# Side-chain choices in a minibinder for adenylate kinase

The target was adenylate kinase from Bacillaceae.

Target sequence: MSVNIPKLLIVGKLRAGKSEVANHLRFVHGFEEIAFGSMLKYHADRIFPHSGNGKPRALYQQFGELCRQIDPLVWVKHAEFSLNMALDSRATVGVVISDGRQPHEIEWARANGFVIVRVSAPEELRLARAKAAGDNFTEADLTHDTEQHVDGFAVDFEIVNDGSLAELEAKVDEVVATIKGAM

Starting binder sequence: MTEDALVAKGKFTAEQAKFFFGTKDARDEFAEKVKNSSSDSPAARFNRLSYEFLDAVYKYFEKRAQ

The predicted pose of the binder on its target:
Amino acid sequence: MSVNIPKLLIVGKLRAGKSEVANHLRFVHGFEEIAFGSMLKYHADRIFPHSGNGKPRALYQQFGELCRQIDPLVWVKHAEFSLNMALDSRATVGVVISDGRQPHEIEWARANGFVIVRVSAPEELRLARAKAAGDNFTEADLTHDTEQHVDGFAVDFEIVNDGSLAELEAKVDEVVATIKGAM
Amino acid sequence: MTEDALVAKGKFTAEQAKFFFGTKDARDEFAEKVKNSSSDSPAARFNRLSYEFLDAVYKYFEKRAQ
Repeated sequence: MSVNIPKLLIVGKLRAGKSEVANHLRFVHGFEEIAFGSMLKYHADRIFPHSGNGKPRALYQQFGELCRQIDPLVWVKHAEFSLNMALDSRATVGVVISDGRQPHEIEWARANGFVIVRVSAPEELRLARAKAAGDNFTEADLTHDTEQHVDGFAVDFEIVNDGSLAELEAKVDEVVATIKGAM
Repeated sequence: MTEDALVAKGKFTAEQAKFFFGTKDARDEFAEKVKNSSSDSPAARFNRLSYEFLDAVYKYFEKRAQ
């Protein structure tokens, strides 16, 4: 039996607040999180067991960079598998993806009924957040060509994250209420 | 061909060489899982998707190793 539940794709540049939005959806609204990059993460963790060293973002970026040159449909096949698993459960009340960055991923999401939400923050604030969090990202990483696609996507909602976490969460609540009201 | 040989030829950095051989080993592991999987379970689908992913990555590295 088909259940019409909200499905959101969160797009945004690095440190714009995508993870905070996704976490709020998960913990407050009960959404199931799925990802395009779960296959990469699963196998990279098995290939590079980082006991004692953690999993440096630079290594994942290098592996991801190389992998983007393979068939792009490999990524959406895993997302489709994950979506079908989530939708098979009657307990699933919503689905969120927060790692979409490529046009074909956005197109797949639209074809599957995802509402596209962009989260933005000024570059200076994003750099400050990266430094405060101890990220190994450089300014070049934050302005990488893949990140530049985000500004050009047609989206259904815009959320500007230039204030407190509580303010961001309130904006997410408004978007969810609007989406549910239109269903 | 060994990790040291690929690095010495300038084909890969040391990290890329580790990715190449690690990817080859993981692909071989999932090839066996696919061979032994039922055709329709969620686990079987995950194994096939994993193999496809690893095979695509391996072939990318293999082309660069030539």

All structures and binding outcomes described here were predicted by computer, and none was measured.

## Helix 3 and the surface around the target's His43

The first candidate carried S50N, at a helix 3 serine that hydrogen-bonded to the target's His43. This mutation was predicted to weaken binding. Asn50 kept the bond and also leaned against His43, but the binder's Phe46, Phe53 and Tyr60 lost contacts, suggesting that the longer side chain shifted the helix. The starting design remained the template, the best design so far.

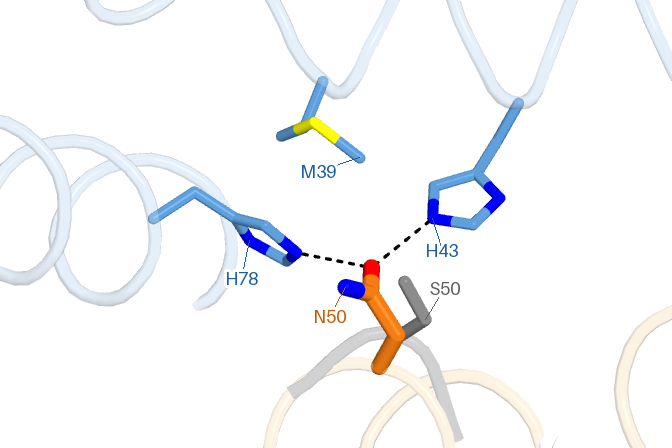
S50N, with the old side chain in gray, the new one in orange, and the target's Met39, His43 and His78 in blue. These views use one predicted model apiece and draw its polar contacts as dashes; the text goes by what most predictions agree on, which may be fewer bonds.

F46Y added a hydroxyl to a helix 3 ring that rested on the target's Met39, Tyr42 and Phe81. In the prediction, it appeared to impair binding severely. No reliable bound arrangement emerged, but burying a polar group in this greasy patch may have been costly.

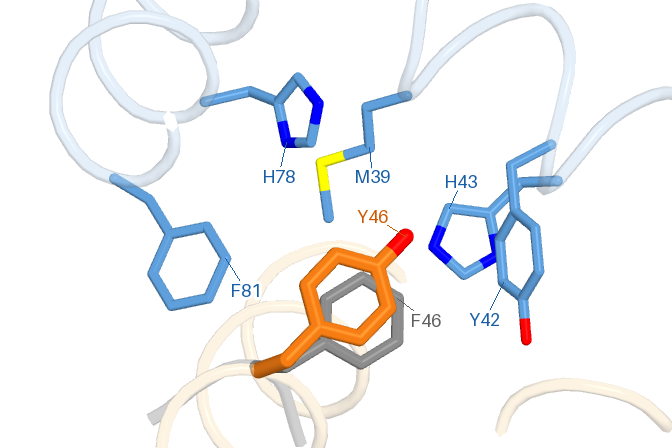
F46Y beside the target's Met39, Tyr42 and Phe81.

F19M/S50P changed the binder's Phe19, which reached from helix 2 to the target's Phe48, Leu59 and Phe63, along with the serine bonded to His43. Carrying both, the binder was predicted to bind far more weakly than the template. It could not be placed with confidence. Proline, which disrupts helical hydrogen bonding, was the likelier cause, though this pair alone could not establish that.

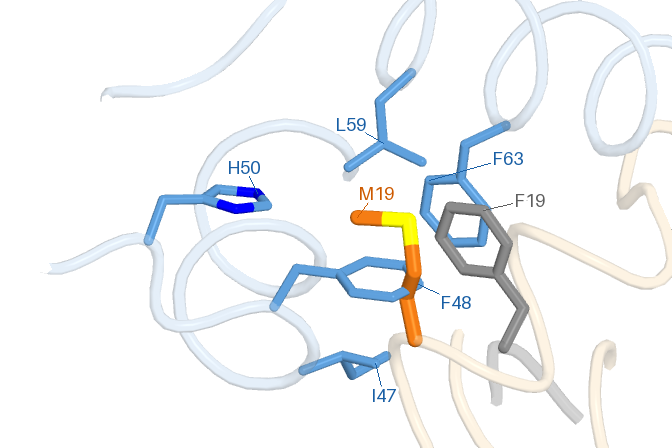
F19M, with the candidate overlaid on the template's pose, near the target's Phe48, Leu59 and Phe63.

F53W enlarged a helix 3 residue seated among the target's Met39, His43, Cys67 and Val74. Here the mutation sharply lowered predicted binding. There was no dependable pose to inspect, but the indole was plausibly too bulky for the site.

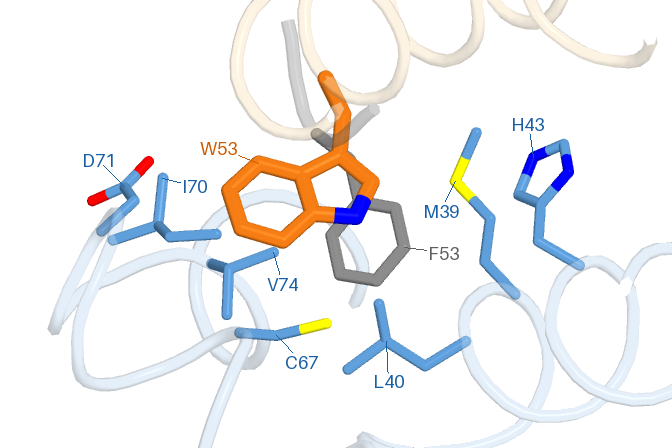
F53W among the target's Met39, His43, Cys67 and Val74.

## Helix 2 and the target's Arg46 and Phe48

E29D shortened the helix 2 glutamate that formed a salt bridge with the target's Arg46. The mutation weakened computed binding. Asp29 preserved the bridge, yet the binder's Ser50 and Tyr60 lost their hydrogen bonds, and Phe53 left the target's Met39. Reaching the arginine with a shorter side chain may have pulled the binder out of position.

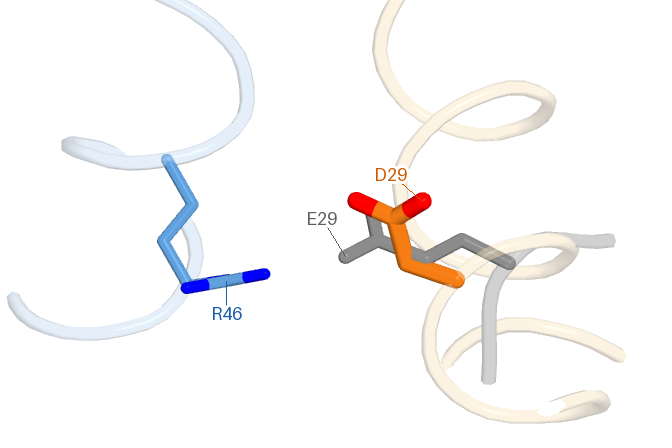
E29D opposite the target's Arg46.

G22A/F53I replaced the binder's Gly22, which grazed the target's Ile47, and Phe53, still seated against the target's Met39, His43, Cys67 and Val74. The pair appeared to impair modelled binding greatly. Without a trustworthy pose, the contacts offered no explanation. Either the added methyl or the branched isoleucine might have fitted poorly.

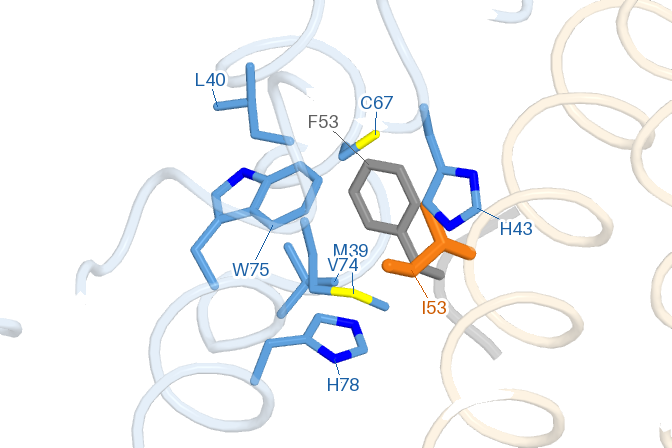
F53I near the target's Met39, His43, Cys67 and Val74.

F19M was next tried alone, removing the ring that lay against the target's Phe48, Leu59 and Phe63. With it, the binder was predicted to bind better than the template. Met19 kept Phe48 and Leu59 and exchanged Phe63 for the target's Gln62. A flexible hydrophobic chain may have suited this surface, although contacts lost elsewhere left the gain only partly explained. This candidate became the template, and it pointed to S50P as the trouble in the earlier pair.

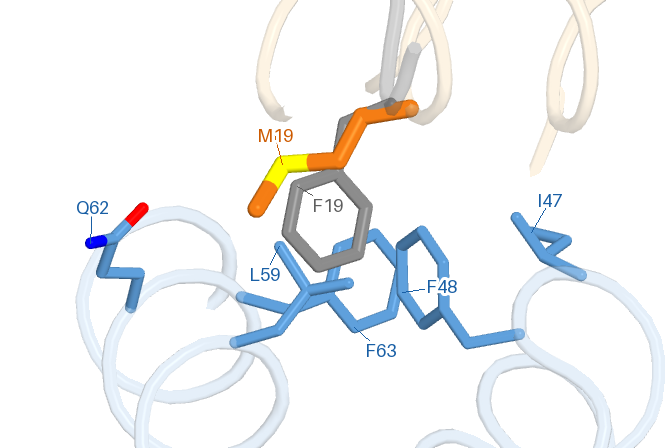
F19M beside the target's Phe48, Leu59, Gln62 and Phe63.

## The target helix from Val74 to Met85

P42V altered a residue early in helix 3 that touched the target's Met85. Here the mutation lowered predicted binding. Val42 still met Met85, as the binder's Arg45 now did, but Phe30 and Tyr60 came away from the target's His43 and Leu66, respectively. Proline's rigidity may have helped orient the start of the helix.

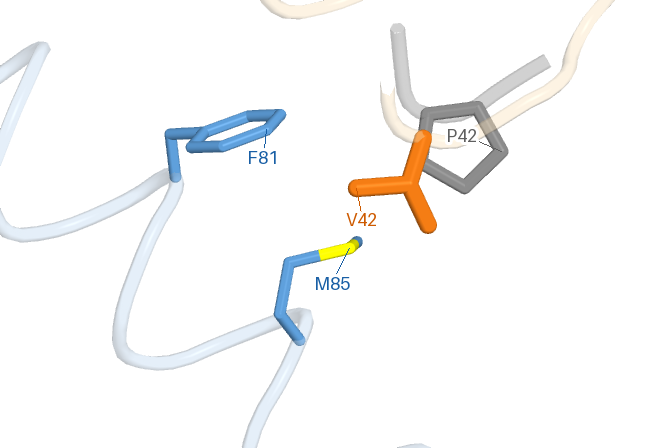
P42V next to the target's Phe81 and Met85.

F46V/S50D shrank the side chain covering the target's Met39, Tyr42 and Phe81, and put a charge in place of the serine facing His43. Together the mutations were predicted to weaken binding drastically. No convincing complex was obtained. Lost hydrophobic surface, a partly buried carboxylate, or both could have been responsible.

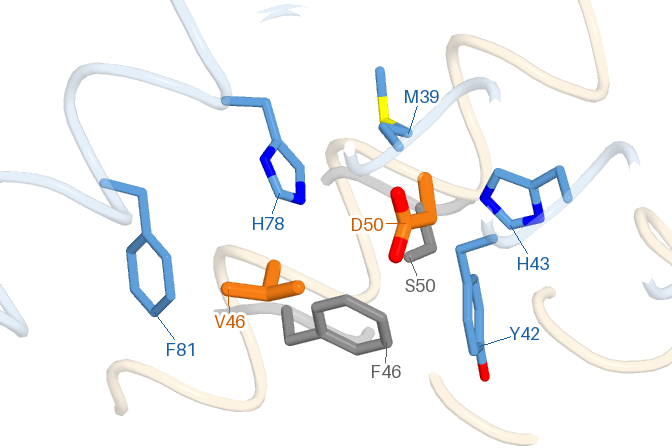
F46V/S50D with the target's Met39, Tyr42, His43, His78 and Phe81.

E15T/F53T changed Glu15 in helix 2, which only brushed the target's Leu59 and Gln62, and Phe53, which in this template contacted the target's His43, Phe63, Cys67, Val74 and His78. The pair appeared to improve predicted binding. Thr53 retained Val74 and hydrogen-bonded to His78, while Thr15 stayed peripheral and the binder's Ser50 lost its bond. The new polar contact may have compensated for the missing ring, but neither mutation was tested alone. Both entered the template.

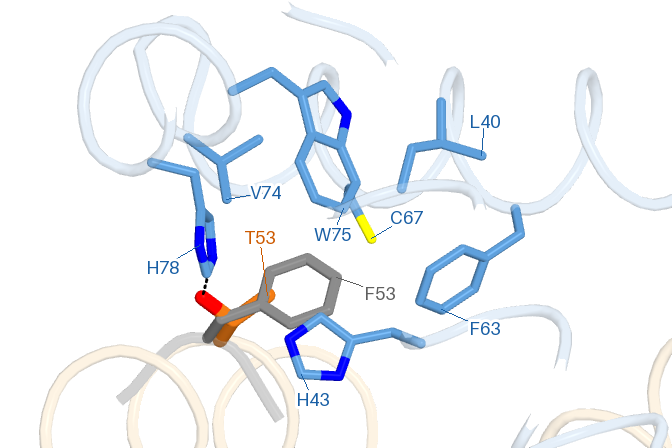
F53T among the target's His43, Cys67, Val74 and His78.

F46Y returned on this template, where Phe46 still covered the target's Met39, Tyr42 and Phe81. Carrying it, the binder was expected to bind less well. Tyr46 held Met39 and Phe81, but both it and the binder's Phe30 lost the target's Tyr42, although Ser50 regained its hydrogen bond. The hydroxyl again seemed poorly accommodated.

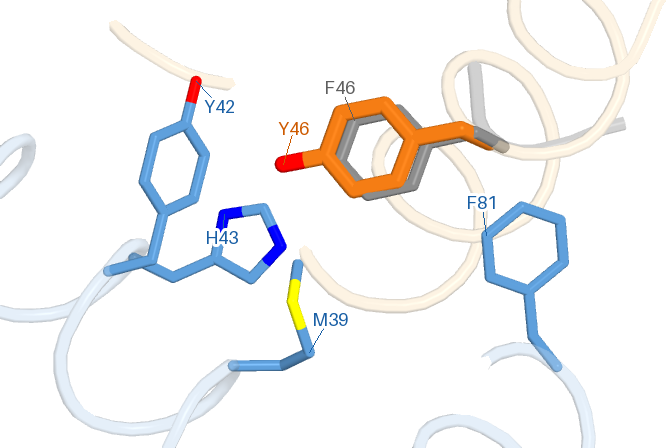
F46Y facing the target's Met39, Tyr42, His43 and Phe81.

F30I/F46V removed the rings of Phe30, which lay in helix 2 against the target's Tyr42 and His43, and of Phe46 on the adjoining Met39, Tyr42 and Phe81 patch. Here the pair lowered computed binding. Ile30 made no lasting contact, and Val46 reached only Phe81. The smaller side chains probably could not span the gap, though their separate costs were unknown.

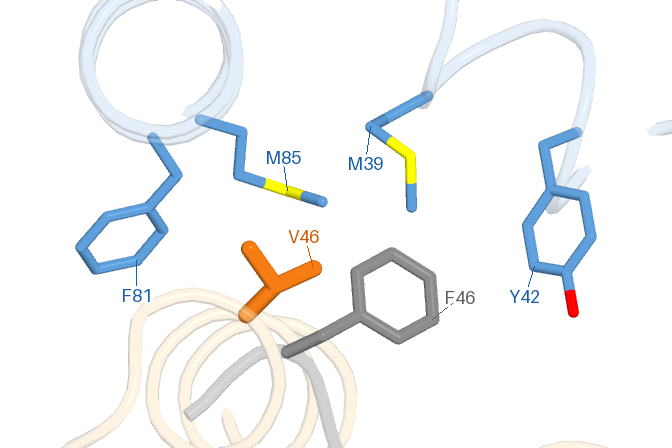
F46V near the target's Met39, Tyr42, Phe81 and Met85.

## The target surface from His43 to the Phe48 loop

K18E reversed the charge of a helix 2 lysine in glancing contact with the target's Ile47 and Phe48. The mutation greatly weakened predicted binding. The binder's placement became uncertain, and such light contacts did not explain so large a loss. Altered electrostatics was one possibility.

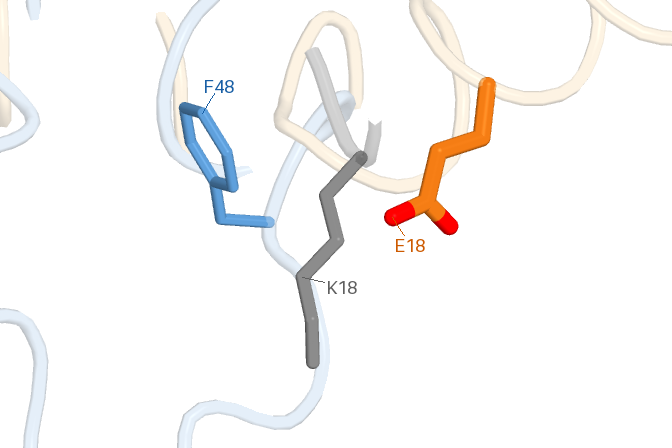
K18E, with the candidate superimposed on the template's pose, beside the target's Phe48.

E29D/L54W changed Glu29, which had no consistent partner in this template, and Leu54 in helix 3, which touched the target's His43. The combination appeared to impair modelled binding severely. Asp29 formed a salt bridge with the target's Arg46, and Trp54 hydrogen-bonded to His43 while pressing on it, Ile47 and Phe63. However, the binder's Met19, Phe30 and Val57 lost contacts. The indole may have wedged the surfaces apart, though E29D had also been unfavorable alone.

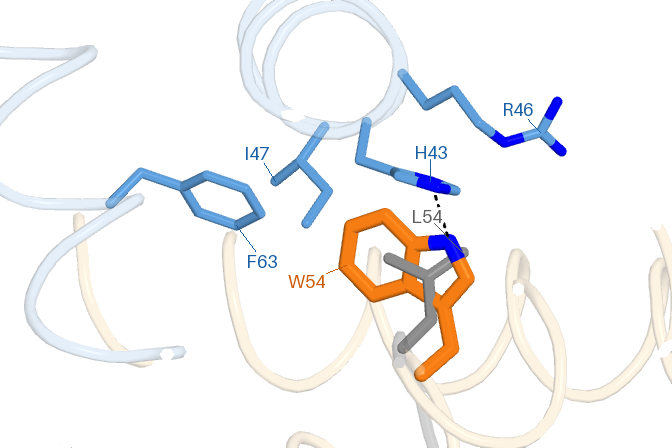
L54W among the target's His43, Arg46, Ile47 and Phe63.

A26L/S50N enlarged Ala26 in helix 2, which lacked a stable contact, and Ser50, by now only skimming the target's Met39, His43 and His78. With this pair, the binder improved on the template in predicted binding. Leu26 settled against the target's His43, Arg46 and Ile47, Asn50 hydrogen-bonded to His43, and the binder's Thr15 and Lys18 closed onto the target's Phe48. Leucine plausibly filled an empty space. S50N alone had been unfavorable, but on a different template, so the credit could not be divided. Both mutations were kept.

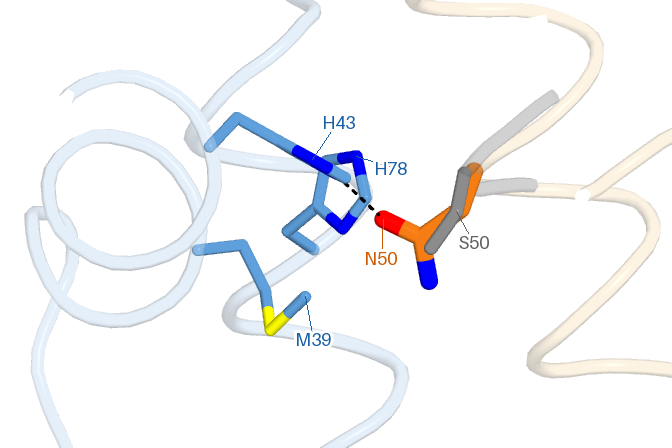
S50N facing the target's Met39, His43 and His78.

T15F put a ring where the binder's Thr15 rested on the target's Phe48. Here predicted binding held about steady. Phe15 reached the target's Phe48, Leu59, Gln62 and Phe63, while the binder's Leu26 and Tyr60 lost the target's His43 and Leu66, respectively. Gains and losses may have cancelled, and the template kept Thr15.

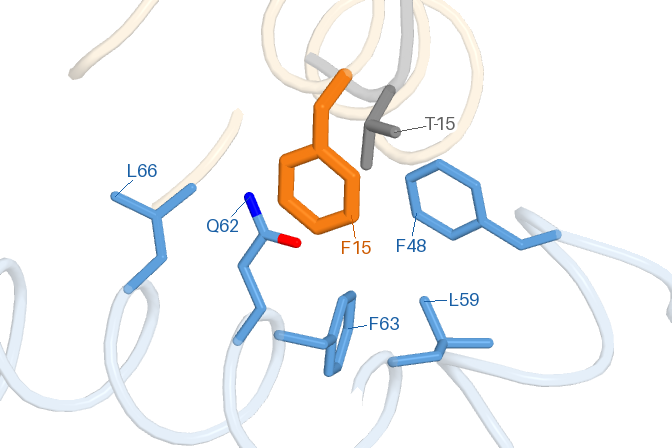
T15F beside the target's Phe48, Leu59, Gln62, Phe63 and Leu66.

## The whole interface

The best design carried E15T/F19M/A26L/S50N/F53T. It was predicted to bind far better than the starting binder, with a confidently modelled interface.

Final binder sequence: MTEDALVAKGKFTATQAKMFFGTKDLRDEFAEKVKNSSSDSPAARFNRLNYETLDAVYKYFEKRAQ

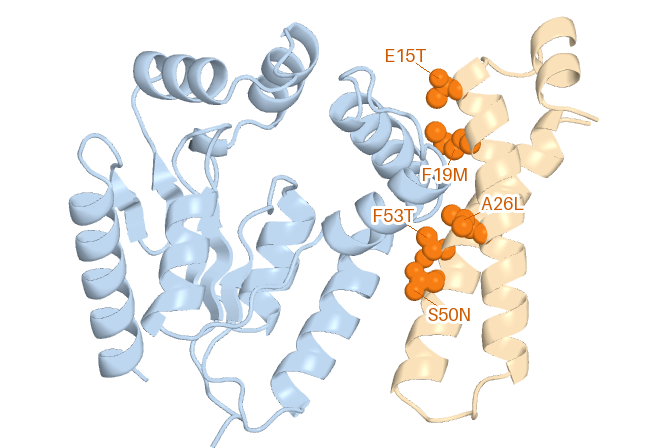
The final complex, with the target in pale blue, the binder in pale orange, and side chains that differ from the start as orange spheres.

The predictions favored a largely hydrophobic face on helices 2 and 3, with a few well-placed polar groups. Around the target's His43, that meant leucines at binder positions 26 and 54, phenylalanine at 30 and a hydrogen-bonding asparagine at 50, which was favored only alongside Leu26. At 53, a small polar threonine, introduced with Thr15, met the target's Val74 and His78.

The target's Phe48 region was best served by the binder's flexible Met19 with Lys18 retained, and its Arg46 by glutamate rather than aspartate at 29. Its Met39 and Phe81 favored phenylalanine at binder position 46, and its Met85 proline at 42. The binder's Leu49, Val57, Tyr60 and Phe61 supplied further packing but were never varied.

The predictions argued against tyrosine or valine at 46, tryptophan at 53 and glutamate at 18. With less certainty, since they appeared only in pairs, proline or aspartate at 50, isoleucine at 30 or 53, alanine at 22 and tryptophan at 54 were also disfavored. Extra contacts from a larger side chain did not ensure better predicted binding, since they often came with losses elsewhere.